# Fitting a helical minibinder to a putative restriction endonuclease

The target was a putative restriction endonuclease domain-containing protein from Gammaproteobacteria: MIAPELLPHYTWEDCRRWEGDWELIAGIPYAMAPGPTARHQRLSLKIARQLDEQLERCDDCQVLFETDWIVRDDTVVRPDVMVICGGIEGDWPTRTPRLIFEVVSPSTALRDEKLKFELYQDEGVAHYVLVYPDLRTAKVWRLRDGRFVKRADAVNETLDFDLAGDFRIAFDFSRIWP

The starting design was a minibinder of 65 residues: MSEEKLKKALALRKIFKEQFDKDMKQLQKDLKNKGLSNDEKAAAMNEFVIDFYEDYFKKLEAILE

In silico complex, binder last:
Amino acid sequence: MIAPELLPHYTWEDCRRWEGDWELIAGIPYAMAPGPTARHQRLSLKIARQLDEQLERCDDCQVLFETDWIVRDDTVVRPDVMVICGGIEGDWPTRTPRLIFEVVSPSTALRDEKLKFELYQDEGVAHYVLVYPDLRTAKVWRLRDGRFVKRADAVNETLDFDLAGDFRIAFDFSRIWP
Amino acid sequence: MSEEKLKKALALRKIFKEQFDKDMKQLQKDLKNKGLSNDEKAAAMNEFVIDFYEDYFKKLEAILE
């Protein structure tokens, strides 16, 4: 077991000096592809649009996409789509999102399914959705007693996502596929 | 852990950060004109990160026994 002071790691300030876009998980940097494919972006847009339409009735929550979430100085991620409740102070959200969608690609699959899954679970993300474009399915997880529990594999279903307070999103998965 | 081993480990950590930044910048330069897709460039950079940390841990293990 390595003492924390012996582990080399980076901060967000360190990574901002490097060329390109980076995520940090526990001080370890991960390069992001600078340009997602049109299919990836179209899916993310359809997800974000549907959320944004329903959130017009919610004063407390907003959807963001392609925005850094500053978890801590050595942990910064950029979810494809996230819902933040309780406001955003400054240029980047620091509050734990209630809902995150990641649109999985081959180059990100391990990070989304393993590292981010554990991070989001530990940070208390209430709902985590992994969207698989090639399989035309989404794996939906919800937080229960500090652990993600598999809720559904969704293709064309409508699922409710409880957010802050009594507000609820009715998310129609049939509307996101090409 | 002995004081001698700790001193060596901290020196290794310092060298790691200096060499990592240098080699990563060089890798980024080498990748710009290779005709690689953006996904391929990101994959190469992430493989570099993994390899660099693995090498660090092997060297650290050797210091600590």
């Amino acid at each position: 077991m390595i003492a924390p002071e012996l582990l080399p790691h980076y901060t967000w300030e360190d990574c901002r000096r490097w060329e390109g876009d980076w995520e940090l998980i526990a001080g370890i940097p991960y390069a992001m592809a600078p340009g997602p494919t049109a299919r990836h972006q179209r899916l993310s847009l359809k997800i974000a649009r549907q959320l944004d339409e329903q959130l017009e009735r919610c004063d407390d929550c907003q959807v963001l996409f392609e925005t850094d979430w500053i978890v801590r100085d050595d942990t910064v991620v950029r979810p494809d789509v996230m819902v933040i409740c309780g406001g955003i102070e400054g240029d980047w959200p620091t509050r734990t999102p209630r809902l995150i969608f990641e649109v999985v690609s081959p180059s990100t699959a391990l990070r989304d399914e393993k590292l981010k899954f554990e991070l989001y679970q530990d940070e208390g993300v209430a709902h985590y959705v992994l969207v698989y474009p090639d399989l035309r399915t989404a794996k939906v997880w919800r937080l229960r007693d500090g652990r993600f529990v598999k809720r559904a594999d969704a293709v064309n279903e409508t699922l409710d996502f409880d957010l802050a307070g009594d507000f609820r999103i009715a998310f129609d998965f049939s509307r996101i596929w090409p | 852990m002995s004081e001698e081993k700790l001193k060596k480990a901290l020196a290794l950590r310092k060298i790691f950060k200096e060499q990592f930044d240098k080699d990563m910048k060089q890798l980024q330069k080498d990748l710009k004109n290779k005709g690689l897709s953006n996904d391929e460039k990101a994959a190469a950079m992430n493989e570099f990160v993994i390899d660099f940390y693995e090498d660090y841990f092997k060297k650290l293990e050797a210091i600590l026994e």

The site consisted mostly of loops and short strands. An extended target segment carried L6, L7, P8, H9 and Y10, with W18 and W22 offering aromatic surface nearby, and a strand ran from target I28 through A31 into a loop at P34. The binder's first helix lay along the extended segment and the tryptophans, while its second followed the strand back toward target P8.

All structures and binding effects here were computed, and none was measured in an experiment. At each step, a script mutated the best binder so far, called the reference, and the result was compared with it.

## Target P8 and the rim near P34

The first step, F16L, gave a predicted interface about as good as that of the reference. Binder F16 had rested against target P8, whereas the smaller leucine found no lasting contact. That ring apparently contributed little, but with no clear gain, F16 stayed.

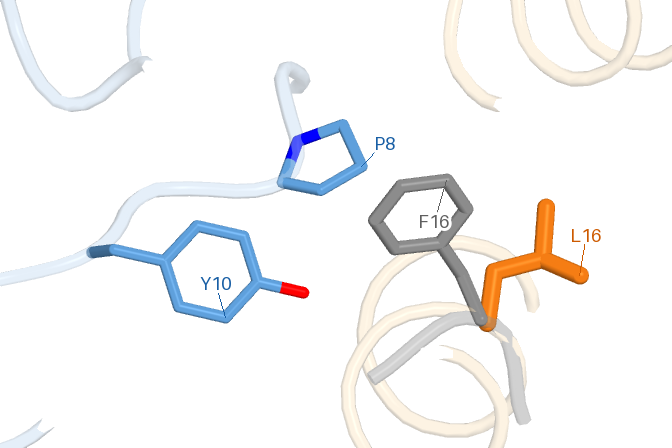
F16L beside target P8 and Y10, with the old side chain in gray, the new one in orange and target residues in blue. Here and below, any dashes link polar atoms that lie close in one sampled model; some don't hold up in repeat predictions, and the text doesn't count them.

After N38D, modelled binding was on par with the reference. Aspartate lay against target P34 just as asparagine had. The two have nearly the same shape, and this spot seemed indifferent to the added charge.

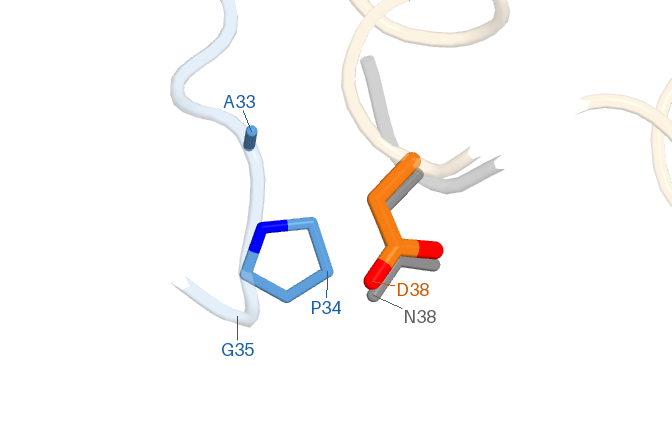
N38D beside target A33, P34 and G35.

The D39N variant roughly matched the reference in predicted affinity. Binder D39 had only grazed target A33 and S107, and asparagine grazed A33 alone, so there was probably little to lose by removing the charge.

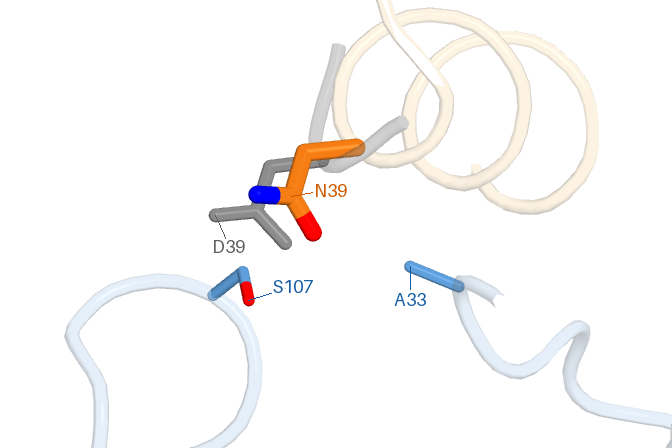
D39N with target A33 and S107.

The pair D39Y and N46I was predicted to weaken binding greatly. Binder N46 had nestled against target Y30 and A31 and hydrogen-bonded to the A31 backbone, which an isoleucine side chain cannot do. That loss was a plausible cause, but the mutant could not be placed reliably on the target, and the bulky tyrosine may have shared the blame.

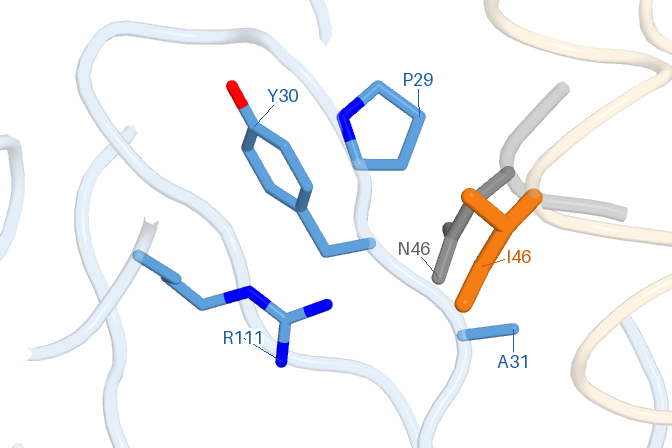
N46I with target P29, Y30, A31 and R111.

## Around target Y10 and the neighboring strand

With K17M, the modelled interface was plausibly far more stable. Binder K17 had touched target Y10, hydrogen-bonded to the H9 backbone and formed a salt bridge with D14. Methionine gave up both polar interactions and settled against target P8, H9 and Y10. Other contacts shifted too, with binder F52 replacing F16 against target P8.

A flexible, nonpolar side chain probably suited this cluster of rings better than lysine, whose charge is costly to shield from water. K17M was carried forward as the new reference.

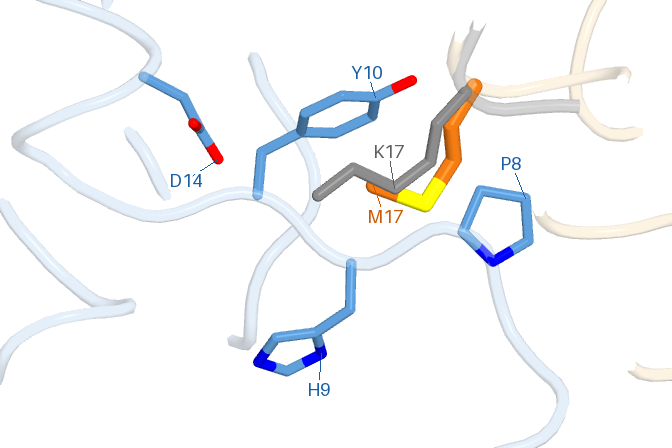
K17M among target P8, H9, Y10 and D14.

Once N46M and Y53W were introduced together, the predicted interaction weakened sharply. Methionine at 46 still reached target Y30 but lost the contact and hydrogen bond with A31. Binder Y53 had lain against target P8 and I28 and bonded to the P8 backbone, whereas tryptophan touched P8 and Y10 without that bond. Each mutation thus removed a link to the target backbone, and either or both could have caused the drop.

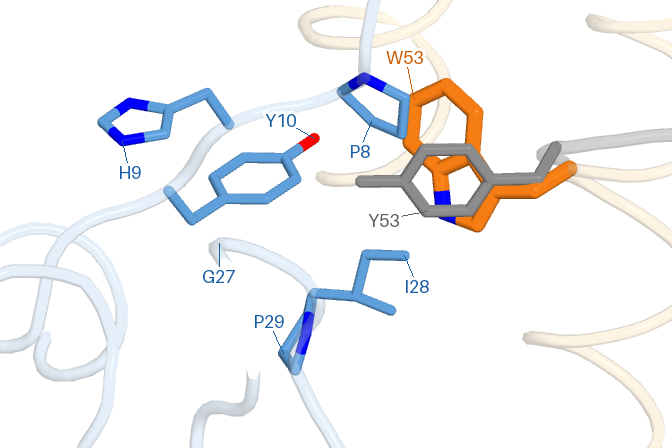
Y53W with target P8, H9, Y10, G27, I28 and P29.

N46W alone gave a computed interface that was likely far worse than that of the reference. No dependable bound arrangement emerged, so the new contacts were unknown. The large indole presumably could not reproduce asparagine's close fit against target Y30 and A31 or its backbone hydrogen bond.

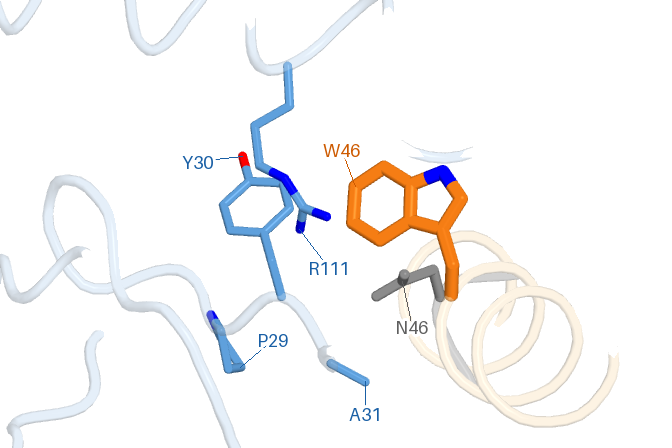
N46W beside target P29, Y30, A31 and R111.

## From the tryptophan patch across the site

Binding after Q28M was expected to be level with the reference. Glutamine had hydrogen-bonded to the backbone of target E19, and methionine leaned on the same residue instead. This particular backbone bond appeared replaceable, though the exchange brought no advantage and was not kept.

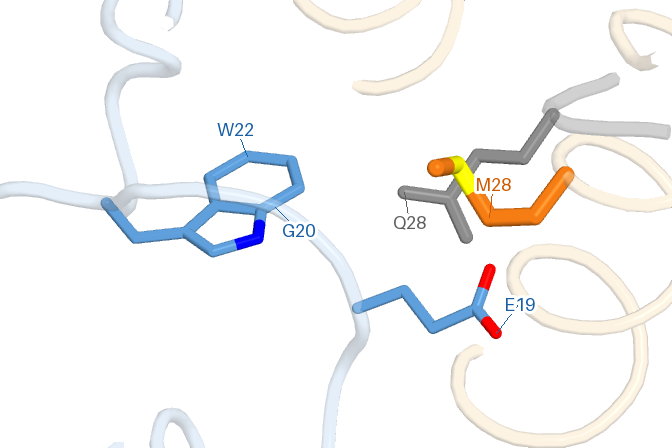
Q28M near target E19, G20 and W22.

For the variant combining N38F and Y53H, predicted affinity fell far below the reference. Binder N38, which by now hydrogen-bonded to the backbone of target P34, gave way to a ring that simply rested on that proline. Histidine at 53 touched target P8, Y10 and I28 but lacked tyrosine's bond to the P8 backbone, perhaps because it was too short. The two effects could not be separated.

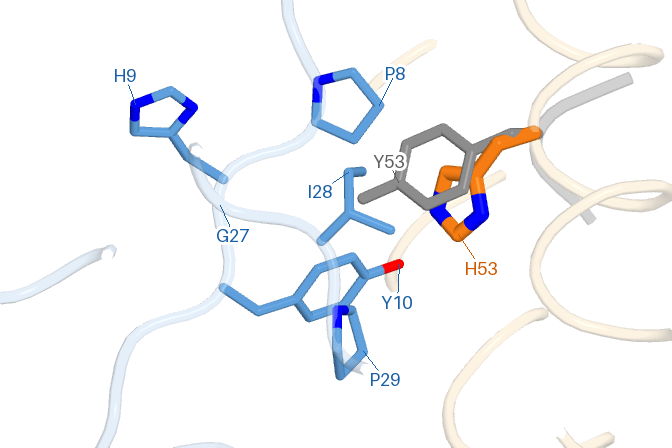
Y53H with target P8, H9, Y10, G27, I28 and P29.

D21P was predicted to strengthen binding. In the reference, binder D21 only brushed target W18, whereas proline sat against the indole. The backbone of binder M17 also gained a hydrogen bond to target Y10, and binder F20 regained a contact with target P29, although binder M24 and V49 each lost a contact.

Proline is usually risky within a helix because it lacks a backbone amide hydrogen. Here its nonpolar ring may have suited the tryptophan better than a carboxylate did, or it may have adjusted the helix favorably. D21P joined K17M in the reference.

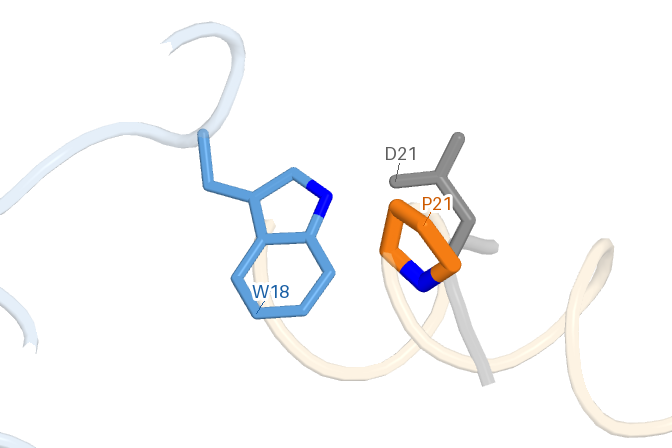
D21P beside target W18.

N46L left the modelled interface plausibly much less stable. Leucine kept no persistent contact with the target, giving up asparagine's fit against Y30 and A31 along with the backbone bond. Because leucine is close to asparagine in size, bulk alone seemed a poor explanation for the losses at this position. The common thread was the missing amide.

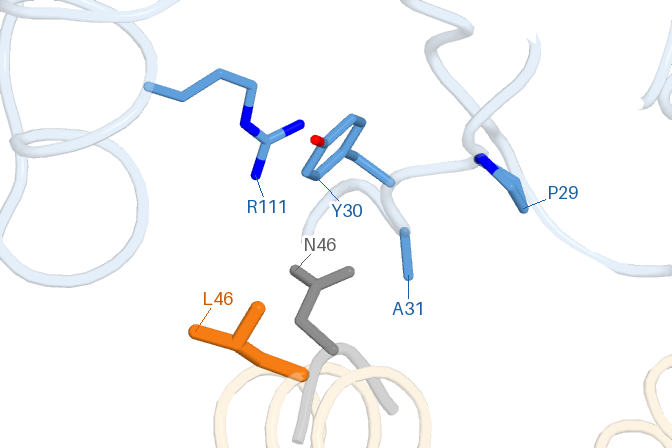
N46L with target P29, Y30, A31 and R111.

## Target P29 and the segment from L6 to P8

With F20L in place, the computed interaction persisted at about the same strength. Phenylalanine had spanned target Y10, W18 and P29, while leucine reached only Y10. A smaller hydrophobic group was apparently sufficient, but F20 remained in the reference.

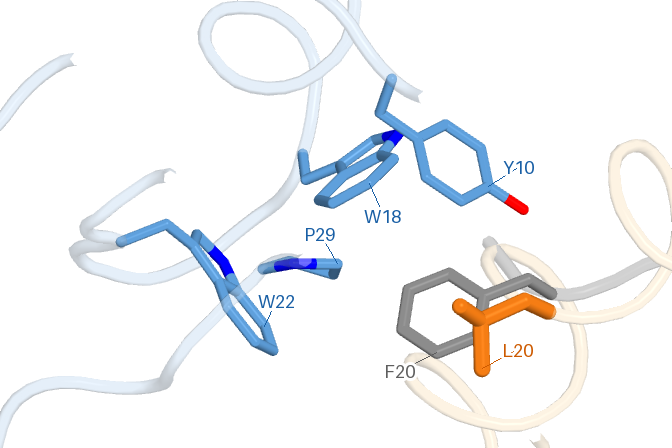
F20L among target Y10, W18, W22 and P29.

Together, V49N and Y56T produced an interface predicted to be far worse than that of the reference. Binder V49 had skimmed target W22, I28 and P29, and asparagine added a hydrogen bond to the P29 backbone. Threonine at 56 kept tyrosine's contact with target P8 but lost both its packing and its backbone bond at L6. Removing the ring, placing a polar group among hydrophobic neighbors, or both may have outweighed the new bond.

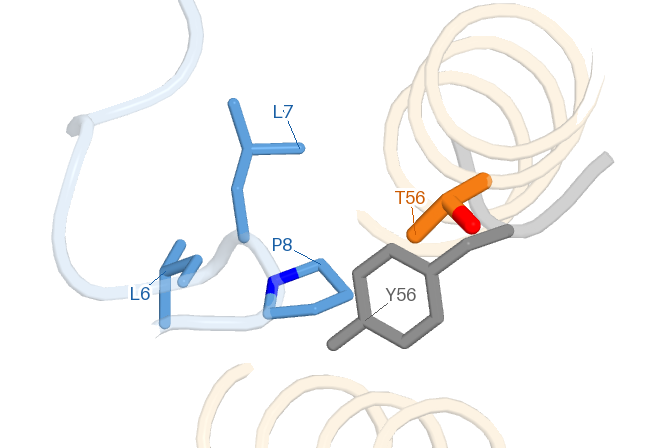
Y56T beside target L6, L7 and P8.

Modelled binding after F20Y was much worse than that of the reference. Tyrosine preserved the contacts with target Y10, W18 and P29 and even added a hydrogen bond to the P29 backbone, so the contacts did not explain the result. Since leucine had been tolerated, one possibility was that burying a hydroxyl here cost more than its bond repaid.

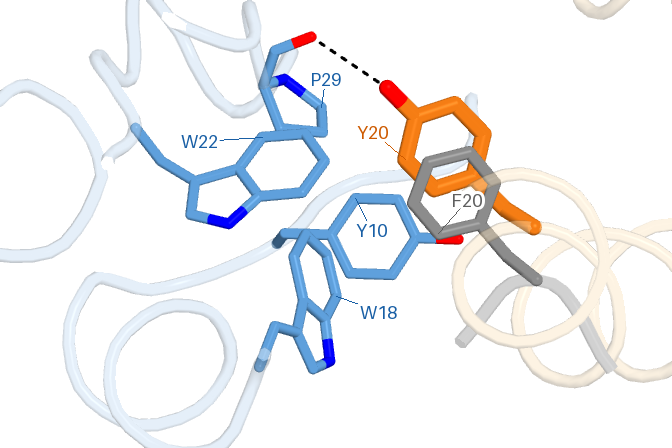
F20Y among target Y10, W18, W22 and P29.

The variant carrying K22F and Y56F rose above the reference in predicted affinity. Neither lysine nor phenylalanine at 22 made lasting contact with the target. At 56, phenylalanine lost the hydrogen bond to the target L6 backbone but lay against L7 as well as L6 and P8.

A plain aromatic ring may have matched this nonpolar stretch better, although neither mutation was tested alone and an indirect effect from position 22 remained possible. Both were carried forward.

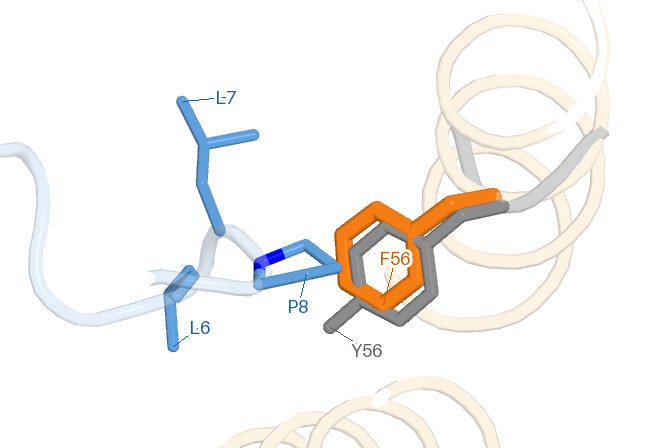
Y56F with target L6, L7 and P8.

## The binder's outer positions and the rim near target S107

After A11Q and L27K, the computed interface was plausibly less stable. Neither position engaged the target steadily before or after, and the binder gained contacts elsewhere, so the contacts offered no explanation. The pair may have disturbed the binder's own helices, and it was dropped.

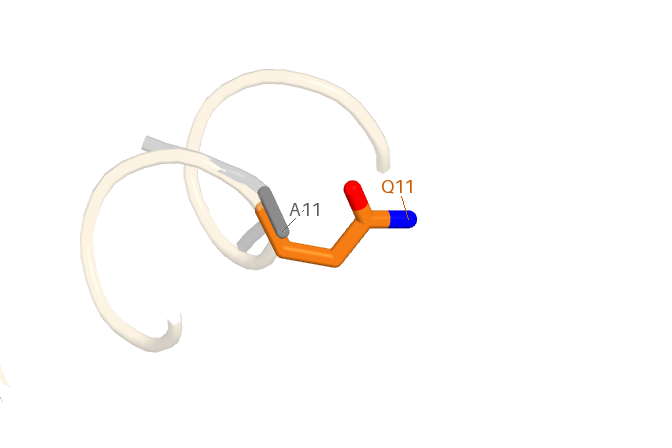
A11Q on the binder, with no target residue close enough to be drawn.

When N38G was introduced, the predicted interaction held roughly steady. Glycine lost asparagine's hydrogen bond to the target P34 backbone and only grazed A33 and P34, while binder D39 came to rest on target S107. The side chain at 38 therefore looked dispensable, though the reference kept it.

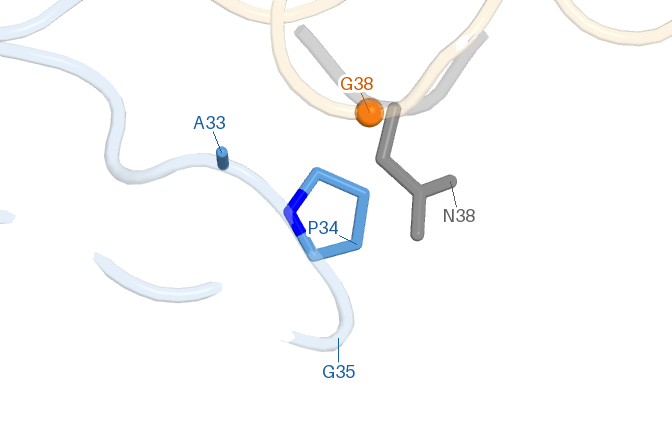
N38G near target A33, P34 and G35.

A43I was predicted to leave binding essentially unchanged. Alanine had made no consistent contact, whereas isoleucine reached target S107, and binder D39 also gained packing and a backbone hydrogen bond there. Extra contact at this rim seemed to be worth little, and the mutation was not adopted.

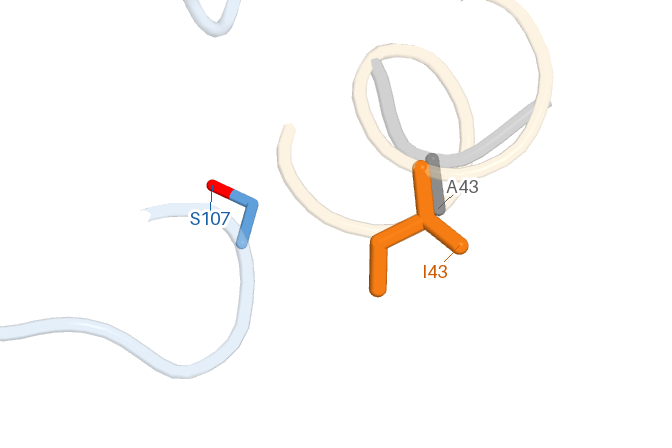
A43I beside target S107.

## What this target wants from a binder

The best design carried K17M, D21P, K22F and Y56F. It was predicted to bind far better than the starting design, and its interface was modelled with confidence.

Its sequence was: MSEEKLKKALALRKIFMEQFPFDMKQLQKDLKNKGLSNDEKAAAMNEFVIDFYEDFFKKLEAILE

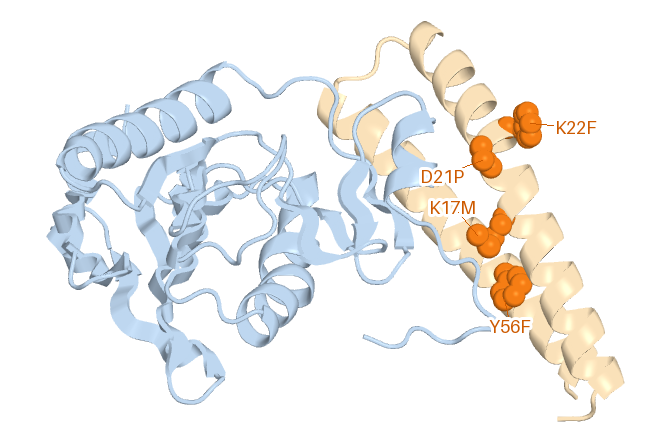
The final complex, with the target in pale blue, the binder in pale orange and the side chains that differ from the start as orange spheres.

The predictions favored nonpolar side chains against the target's rings and leucines. The clearest case was methionine at binder position 17, against target P8, H9 and Y10, followed by proline at 21, against target W18. Phenylalanine at 56 covered target L6 to P8, though its benefit was seen only alongside K22F. Position 20 accepted phenylalanine or leucine, while tyrosine was strongly disfavored.

They also favored keeping asparagine at binder position 46, where it bonded to the backbone of target A31, since every design that replaced it fared far worse. Tyrosine at 53, bonded to the target P8 backbone, looked worth preserving too, although that evidence came only from paired mutations.

Binder positions 16, 28, 38, 39 and 43 each tolerated a substitution without gaining from it. The changes to avoid, on these predictions, were hydrophobic replacements at 46, a hydroxyl on the ring at 20, and a polar residue at 49 combined with a small one at 56. An added hydrogen bond was no guarantee of improvement, and its value appeared to depend on the surface around it.